The target is a DUF4440 domain-containing protein from Amycolatopsis: METFEELLARWRDADAGGDTEALAPLLADGFRGDGPAGRVLGKAGWPGRVPAGAFRWTRLQVTPSVGVATGHRDGVACTVVAERRDGRWLVVNVQRGS

The starting design is an 87-residue minibinder: MLDKKLSLEEKKAIVYNTIQNLGFYPFDPPVIYISEDEDPVVVIFKPKKPKSKKKKKKKKKKLKKFLKKLKKKLSKYFKEVLIVVEE

A model of the two together, with the target as the first chain:
């Protein structure tokens, strides 16, 4: 079974590569993520409309069903939330700092 | 932990009221993620200033105490609680 950190690493690598086909299955159906110009995008929009980015986390916190990574994406504070659903970790939220 | 199913807004109100009742208010209002299907809660505090500013050891100790108290109180209502401060 894939861990939170393993899912997060796949998300980071897909994001950095601009790989929309690798990104989409890593996002939950109800995913909401910060995009350009302050827009909040869903699963269908975030992989195609948000340019590739280099996410680096400095801290991970995890419980049995929810995980959070805090760090920076292209030098901007960024927080990534994932949830375990039906034995699988999926990214549910991406927050961009001000 | 809760005996009945609460709405998303009721769950958010519990989080906000708990924060206000602690009496320490170092942040703008947090972003609150709550699972649609279960009771995990993530509270994301957004700092007002960049972390590059000089920090005092006393202020950091106060913050850690606040976050610990908040987690303890929210755990009375929610099964899984994570409280984070955004970089």
């Amino acid at each position: 079974m894939e861990t939170f950190e393993e899912l997060l690493a796949r998300w980071r690598d897909a994001d950095a590569g601009g790989d929309t086909e690798a990104l989409a299955p890593l996002l939950a159906d109800g995913f909401r993520g910060d995009g350009p110009a302050g827009r909040v995008l869903g699963k269908a929009g975030w992989p195609g409309r948000v340019p590739a980015g280099a996410f680096r986390w400095t801290r991970l916190q995890v419980t049995p069903s929810v995980g959070v990574a805090t760090g920076h994406r292209d030098g901007v504070a960024c927080t990534v939330v994932a949830e375990r659903r039906d034995g699988r970790w999926l990214v549910v939220n991406v927050q961009r700092g001000s | 932990m809760l005996d009945k199913k609460l709405s998303l807004e009721e769950k958010k109100a519990i989080v906000y009221n708990t924060i206000q009742n602690l009496g320490f208010y170092p942040f703008d209002p947090p972003v609150i993620y709550i699972s649609e299907d279960e009771d995990p809660v993530v509270v994301i505090f957004k700092p007002k200033k960049p972390k590059s500013k000089k920090k005092k050891k006393k202020k950091k100790k106060k913050l850690k105490k606040f976050l610990k108290k908040l987690k303890k109180k929210l755990s009375k209502y929610f099964k899984e609680v994570l409280i984070v401060v955004e970089e």

The site is a face of the target's strands, with nonpolar V66, V68 and V92 among polar Q61, T70, T79, E83 and Q95, bordered by the T63–S65 loop. The binder lays three strands against it. Every structure here, and every verdict on whether binding improves, worsens or holds, comes from calculation rather than measurement. Each candidate carries swaps in the binder and is compared with the reference, the best design so far.

Q: What do V31S, E80Q and E87H do to the starting design?

A: They are predicted to be severely damaging, and no reliable complex emerges. In the reference, V31 rests on target Q95, E80 hydrogen-bonds to the target's T63–S65 loop, and E87 hydrogen-bonds to target T58. Glutamine keeps glutamate's shape but lacks its charge, which may weaken the hold on the loop, though any of the swaps could be responsible.

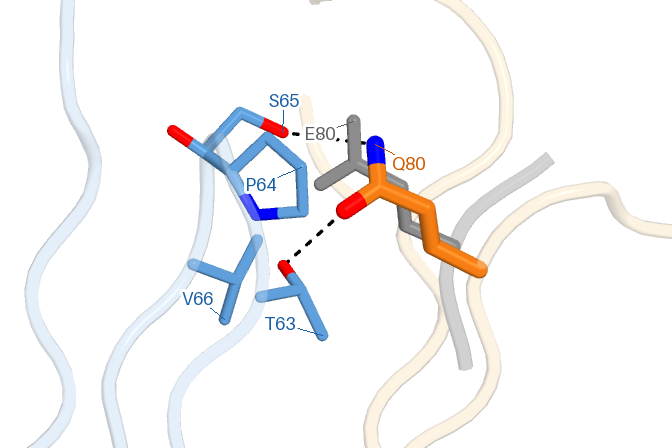
E80Q beside target T63, P64, S65 and V66, with the old side chain gray, the new one orange and the target's residues blue. Only one of the repeated predictions is pictured each time, with dashes for its possible hydrogen bonds; the text follows the consensus of the predictions, so the two can differ.

Q: How does K46Y fare alone?

A: Predicted affinity falls steeply, and the binder's placement becomes uncertain. K46, on the second strand, hydrogen-bonds to target Q95 and the backbone of R96. In this design, a rigid tyrosine may be unable to replace the flexible lysine's bonds.

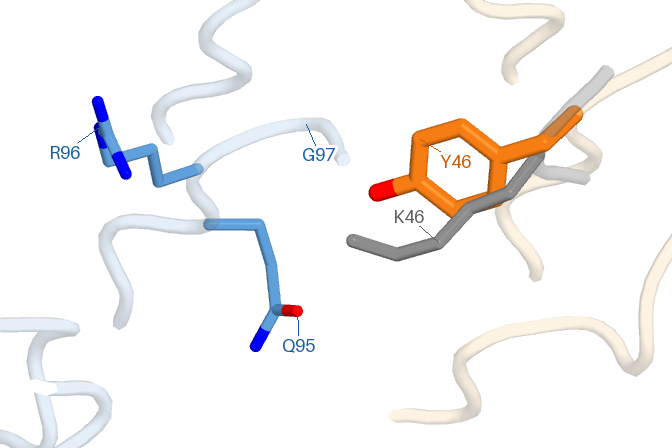
K46Y laid onto the earlier design's pose, near target Q95, R96 and G97.

Q: What about K46F, E80L and E86S?

A: The calculation strongly disfavors them and finds no dependable pose. Phenylalanine and leucine side chains cannot form the hydrogen bonds of K46 and E80, and serine may be too short to reach target T79 as E86 does.

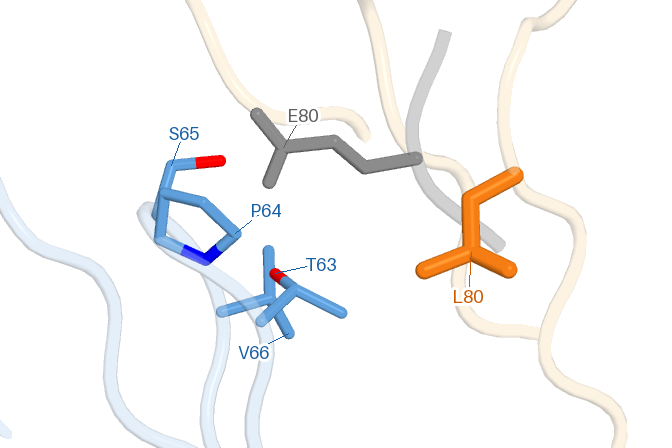
E80L beside target T63, P64, S65 and V66.

Q: And K46A, E80L and E87F?

A: These are also predicted to weaken binding greatly, leaving the complex unresolved. Each replaces a hydrogen-bonding side chain with a nonpolar one, plausibly giving up anchors at target Q95, the T63–S65 loop and T58 at once.

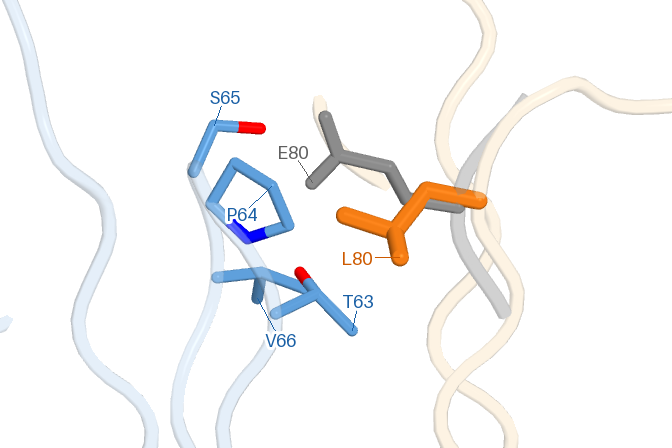
E80L laid onto the earlier design's pose, near target T63, P64, S65 and V66.

Q: What happens with K11V, P40A and K46Y?

A: Predicted affinity rises, and this candidate becomes the reference. Position 11, in the first helix, has no steady target contact, and A40 sits on target V66 as proline did. Y46 gives up the lysine's hydrogen bonds and only grazes the target, while binder E36 gains contacts with target E83 and R85.

Since K46Y alone fares so poorly, K11V, P40A or both must change the context. Valine may stabilize the binder's fold, or alanine may free the second strand from proline's backbone constraint.

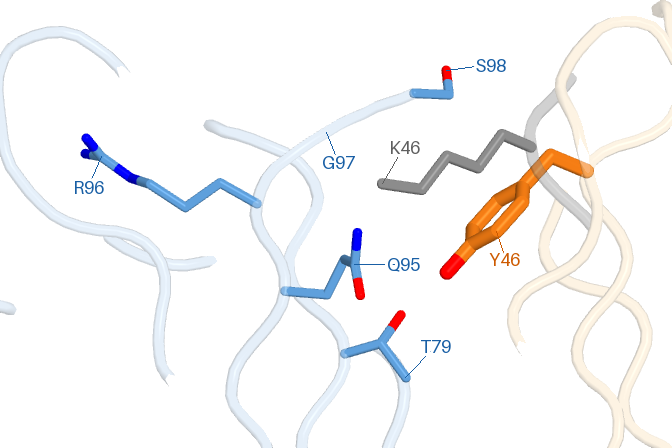
K46Y among target T79, Q95, R96, G97 and S98.

Q: Building on that, what do D37W, A40V and E80A do?

A: They are predicted to be highly damaging. Loop position 37 still only brushes target E83, and V40 still meets target V66. A80, however, loses all of glutamate's hydrogen bonds to the target's T63–S65 loop, making it the likeliest culprit, though it is not tested alone.

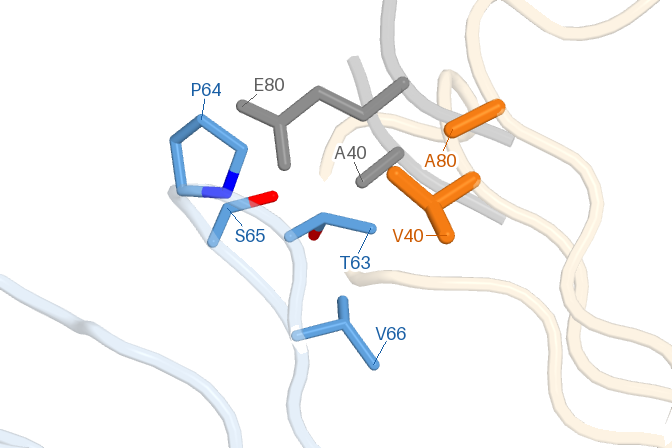
E80A and A40V near target T63, P64, S65 and V66.

Q: Does E86N make a difference?

A: It is predicted to be tolerated, and the reference stays. On the third strand, N86 keeps glutamate's contact with target T70 and adds hydrogen bonds to target T79 and the C78 backbone. These bring no net gain, perhaps because they merely replace bonds to water.

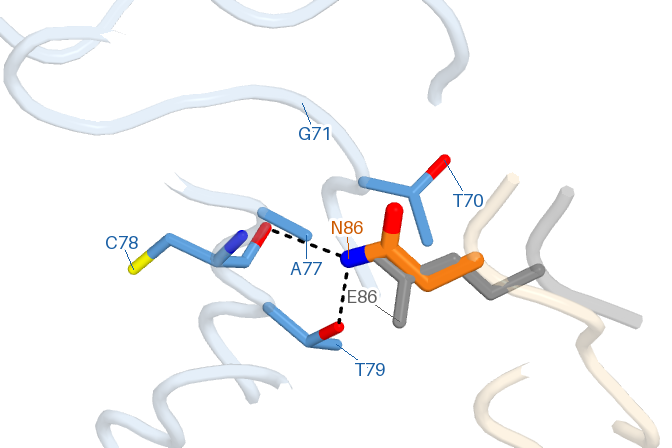
E86N near target T70, G71, A77, C78 and T79.

Q: What about its neighbor, E87N?

A: Predicted affinity holds about level, so the swap is not kept. In the current reference, the terminal residue has no steady target contact, and asparagine makes none either.

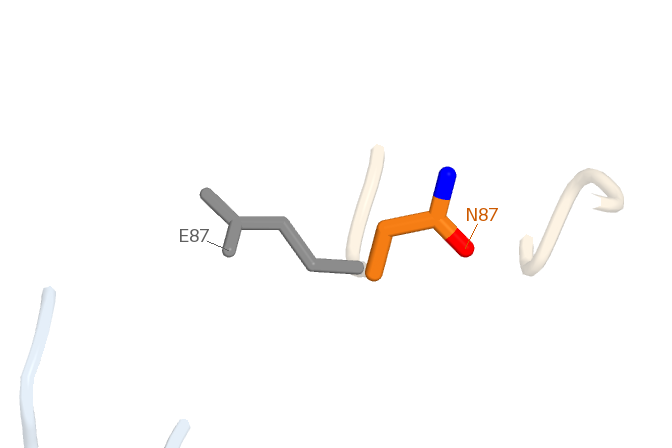
E87N, with no target residue close enough to draw.

Q: How do L82F, V84P and E86P fare on the third strand?

A: The calculation rates them about even with the reference, which is retained. F82 covers most of leucine's patch, including target V66 and V68. P84 keeps target V68 while trading Q61 for T79, and P86 shifts from target T70 to A77. Preserved nonpolar packing may explain the tolerance.

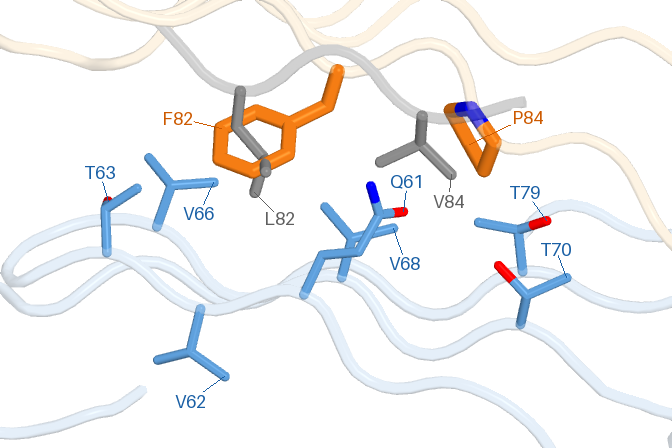
L82F and V84P against target Q61, V62, T63, V66, V68, T70 and T79.

Q: What comes of Y33Q, E36R and L82Q?

A: They are predicted to weaken binding and are dropped. Q33 loses tyrosine's hydrogen bonds to target E83 and R85. R36 turns a salt bridge with target R85 into a meeting of like charges, although it pairs with target D86. Q82 gains hydrogen bonds around target Q61 and T63 but stops packing on V66 and V68. Any of these losses could outweigh the new bonds.

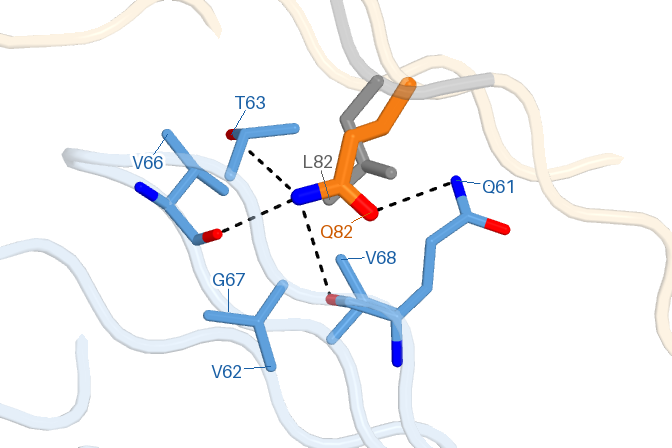
L82Q beside target Q61, V62, T63, V66, G67 and V68.

Q: Does D37S matter?

A: It is predicted to be neutral, leaving the reference in place. Aspartate and serine both only skim target E83, so this loop position probably contributes little.

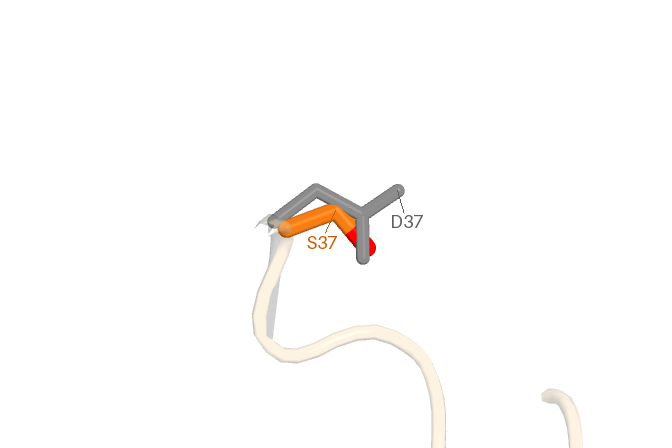
D37S, with no target residue near enough to show.

Q: What about Y33R, A40Y and L82N?

A: Predicted affinity drops sharply, with no trustworthy pose. Arginine could be repelled by target R85, tyrosine could crowd target V66, and asparagine is a poor match for the valines that L82 covers. Their separate effects are unknown.

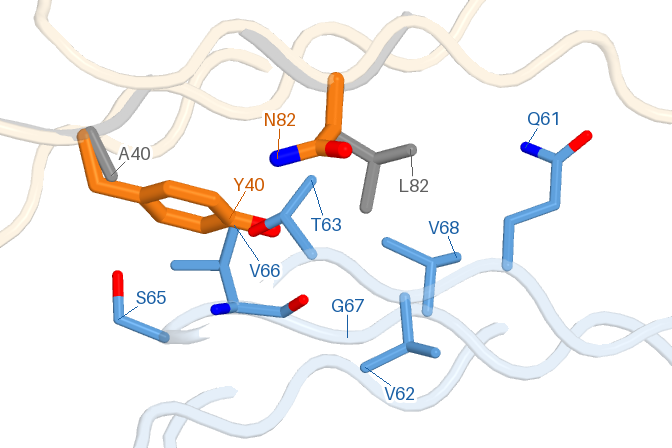
L82N and A40Y laid onto the earlier design's pose, near target Q61, V62, T63 and S65 through V68.

Q: How does A40N fare?

A: It is predicted to be tolerated but is not adopted. Alanine's packing on target V66 gives way to glancing contact with S65 and V66, suggesting that this packing is dispensable.

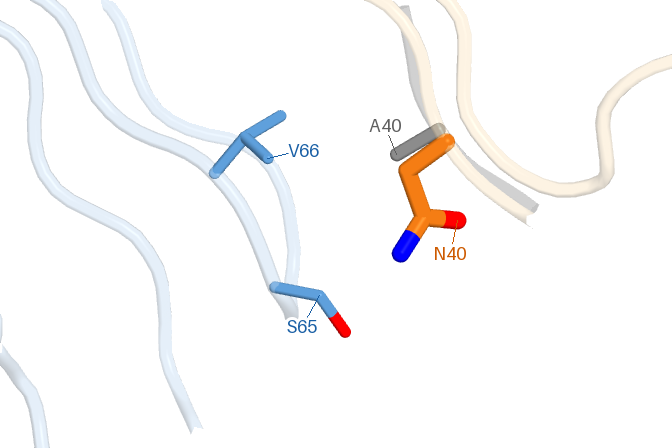
A40N next to target S65 and V66.

Q: What do P29K, Y33H and D39E do?

A: The calculation favors them, and all pass into a new reference. H33, on the first strand, keeps tyrosine's hydrogen bond to target E83 and its packing on V92, but loses the bond to R85. Positions 29 and 39 have no steady target contact before or after. The contacts do not explain the gain, and no swap can be singled out.

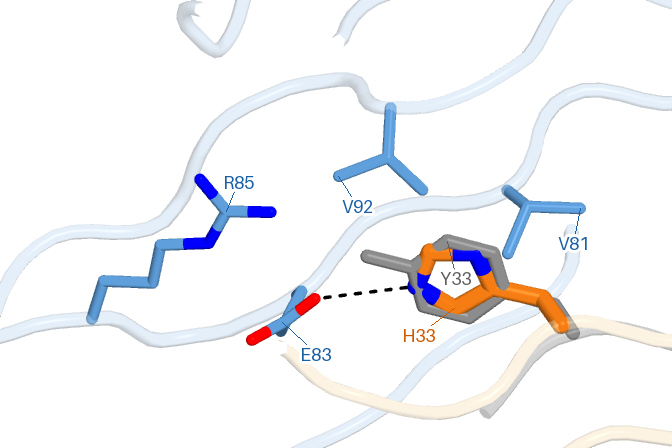
Y33H among target V81, E83, R85 and V92.

Q: And S35Q, I44Q and Y46T?

A: They are predicted to be very damaging, and the model cannot settle on a complex. In the reference, S35 lies against target E83, I44 packs on target V68 and T79, and Y46 now hydrogen-bonds to T79. Glutamine may be too large at 35 or too polar at 44, and threonine may lack tyrosine's reach.

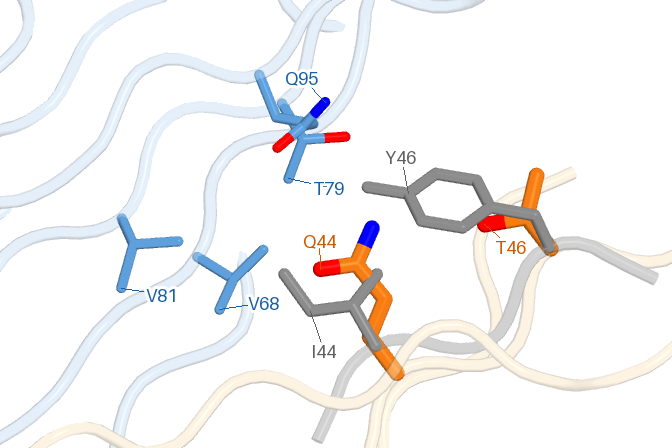
I44Q and Y46T laid onto the earlier design's pose, near target V68, T79, V81 and Q95.

Q: What does P30I do?

A: It is predicted to be advantageous and is kept. Neither residue steadily touches the target, yet binder K29 gains a hydrogen bond to target Q95, Y46 packs on target S98, and E86 forms a salt bridge with target R59. Isoleucine suits strands better than proline, so the effect may come through a better-ordered first strand.

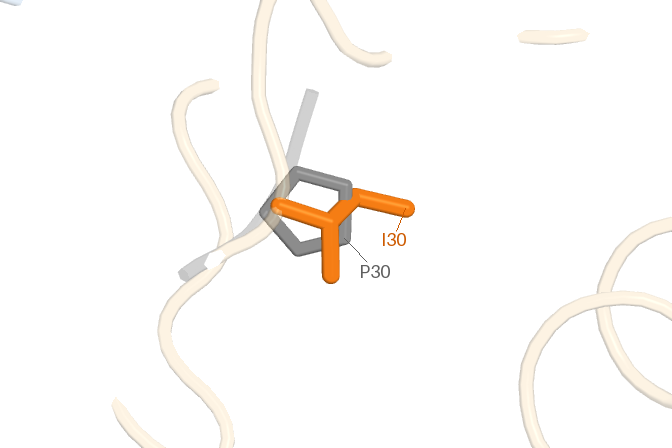
P30I, with no target residue within drawing range.

Q: Which design is best overall?

A: The P30I candidate, which also carries K11V, P29K, Y33H, D39E, P40A and K46Y. It has a confidently modelled interface and is predicted to bind far better than the start: MLDKKLSLEEVKAIVYNTIQNLGFYPFDKIVIHISEDEEAVVVIFYPKKPKSKKKKKKKKKKLKKFLKKLKKKLSKYFKEVLIVVEE

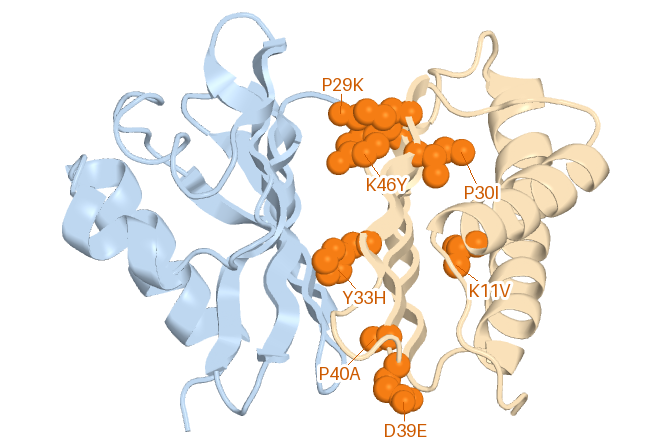
The final complex, with the target pale blue, the binder pale orange and side chains that differ from the start as orange spheres.

Q: What does this target want from a binder?

A: The predictions favor a nonpolar center with polar anchors around it. Binder V42, I44, L82 and V84 cover target V66 and V68, and phenylalanine at 82 is tolerated in one combination. At one edge, E80 hydrogen-bonds to the target's T63–S65 loop. At another, a hydrogen-bonding ring at 33 meets target E83 and V92, while acidic E36 pairs with target R85. Binder K29 and V31 engage target Q95, and Y46 and E86 reach target T79, although 86 accepts other residues and the effect of tyrosine at 46 depends on context.

The calculation also favors isoleucine over proline at 30, and each improving candidate removes a proline from the first two strands. It argues against replacing E80, putting polar side chains at 44 or 82, or placing arginine near target R85, though these warnings all rest on combined swaps. Extra hydrogen bonds alone do not guarantee a predicted gain.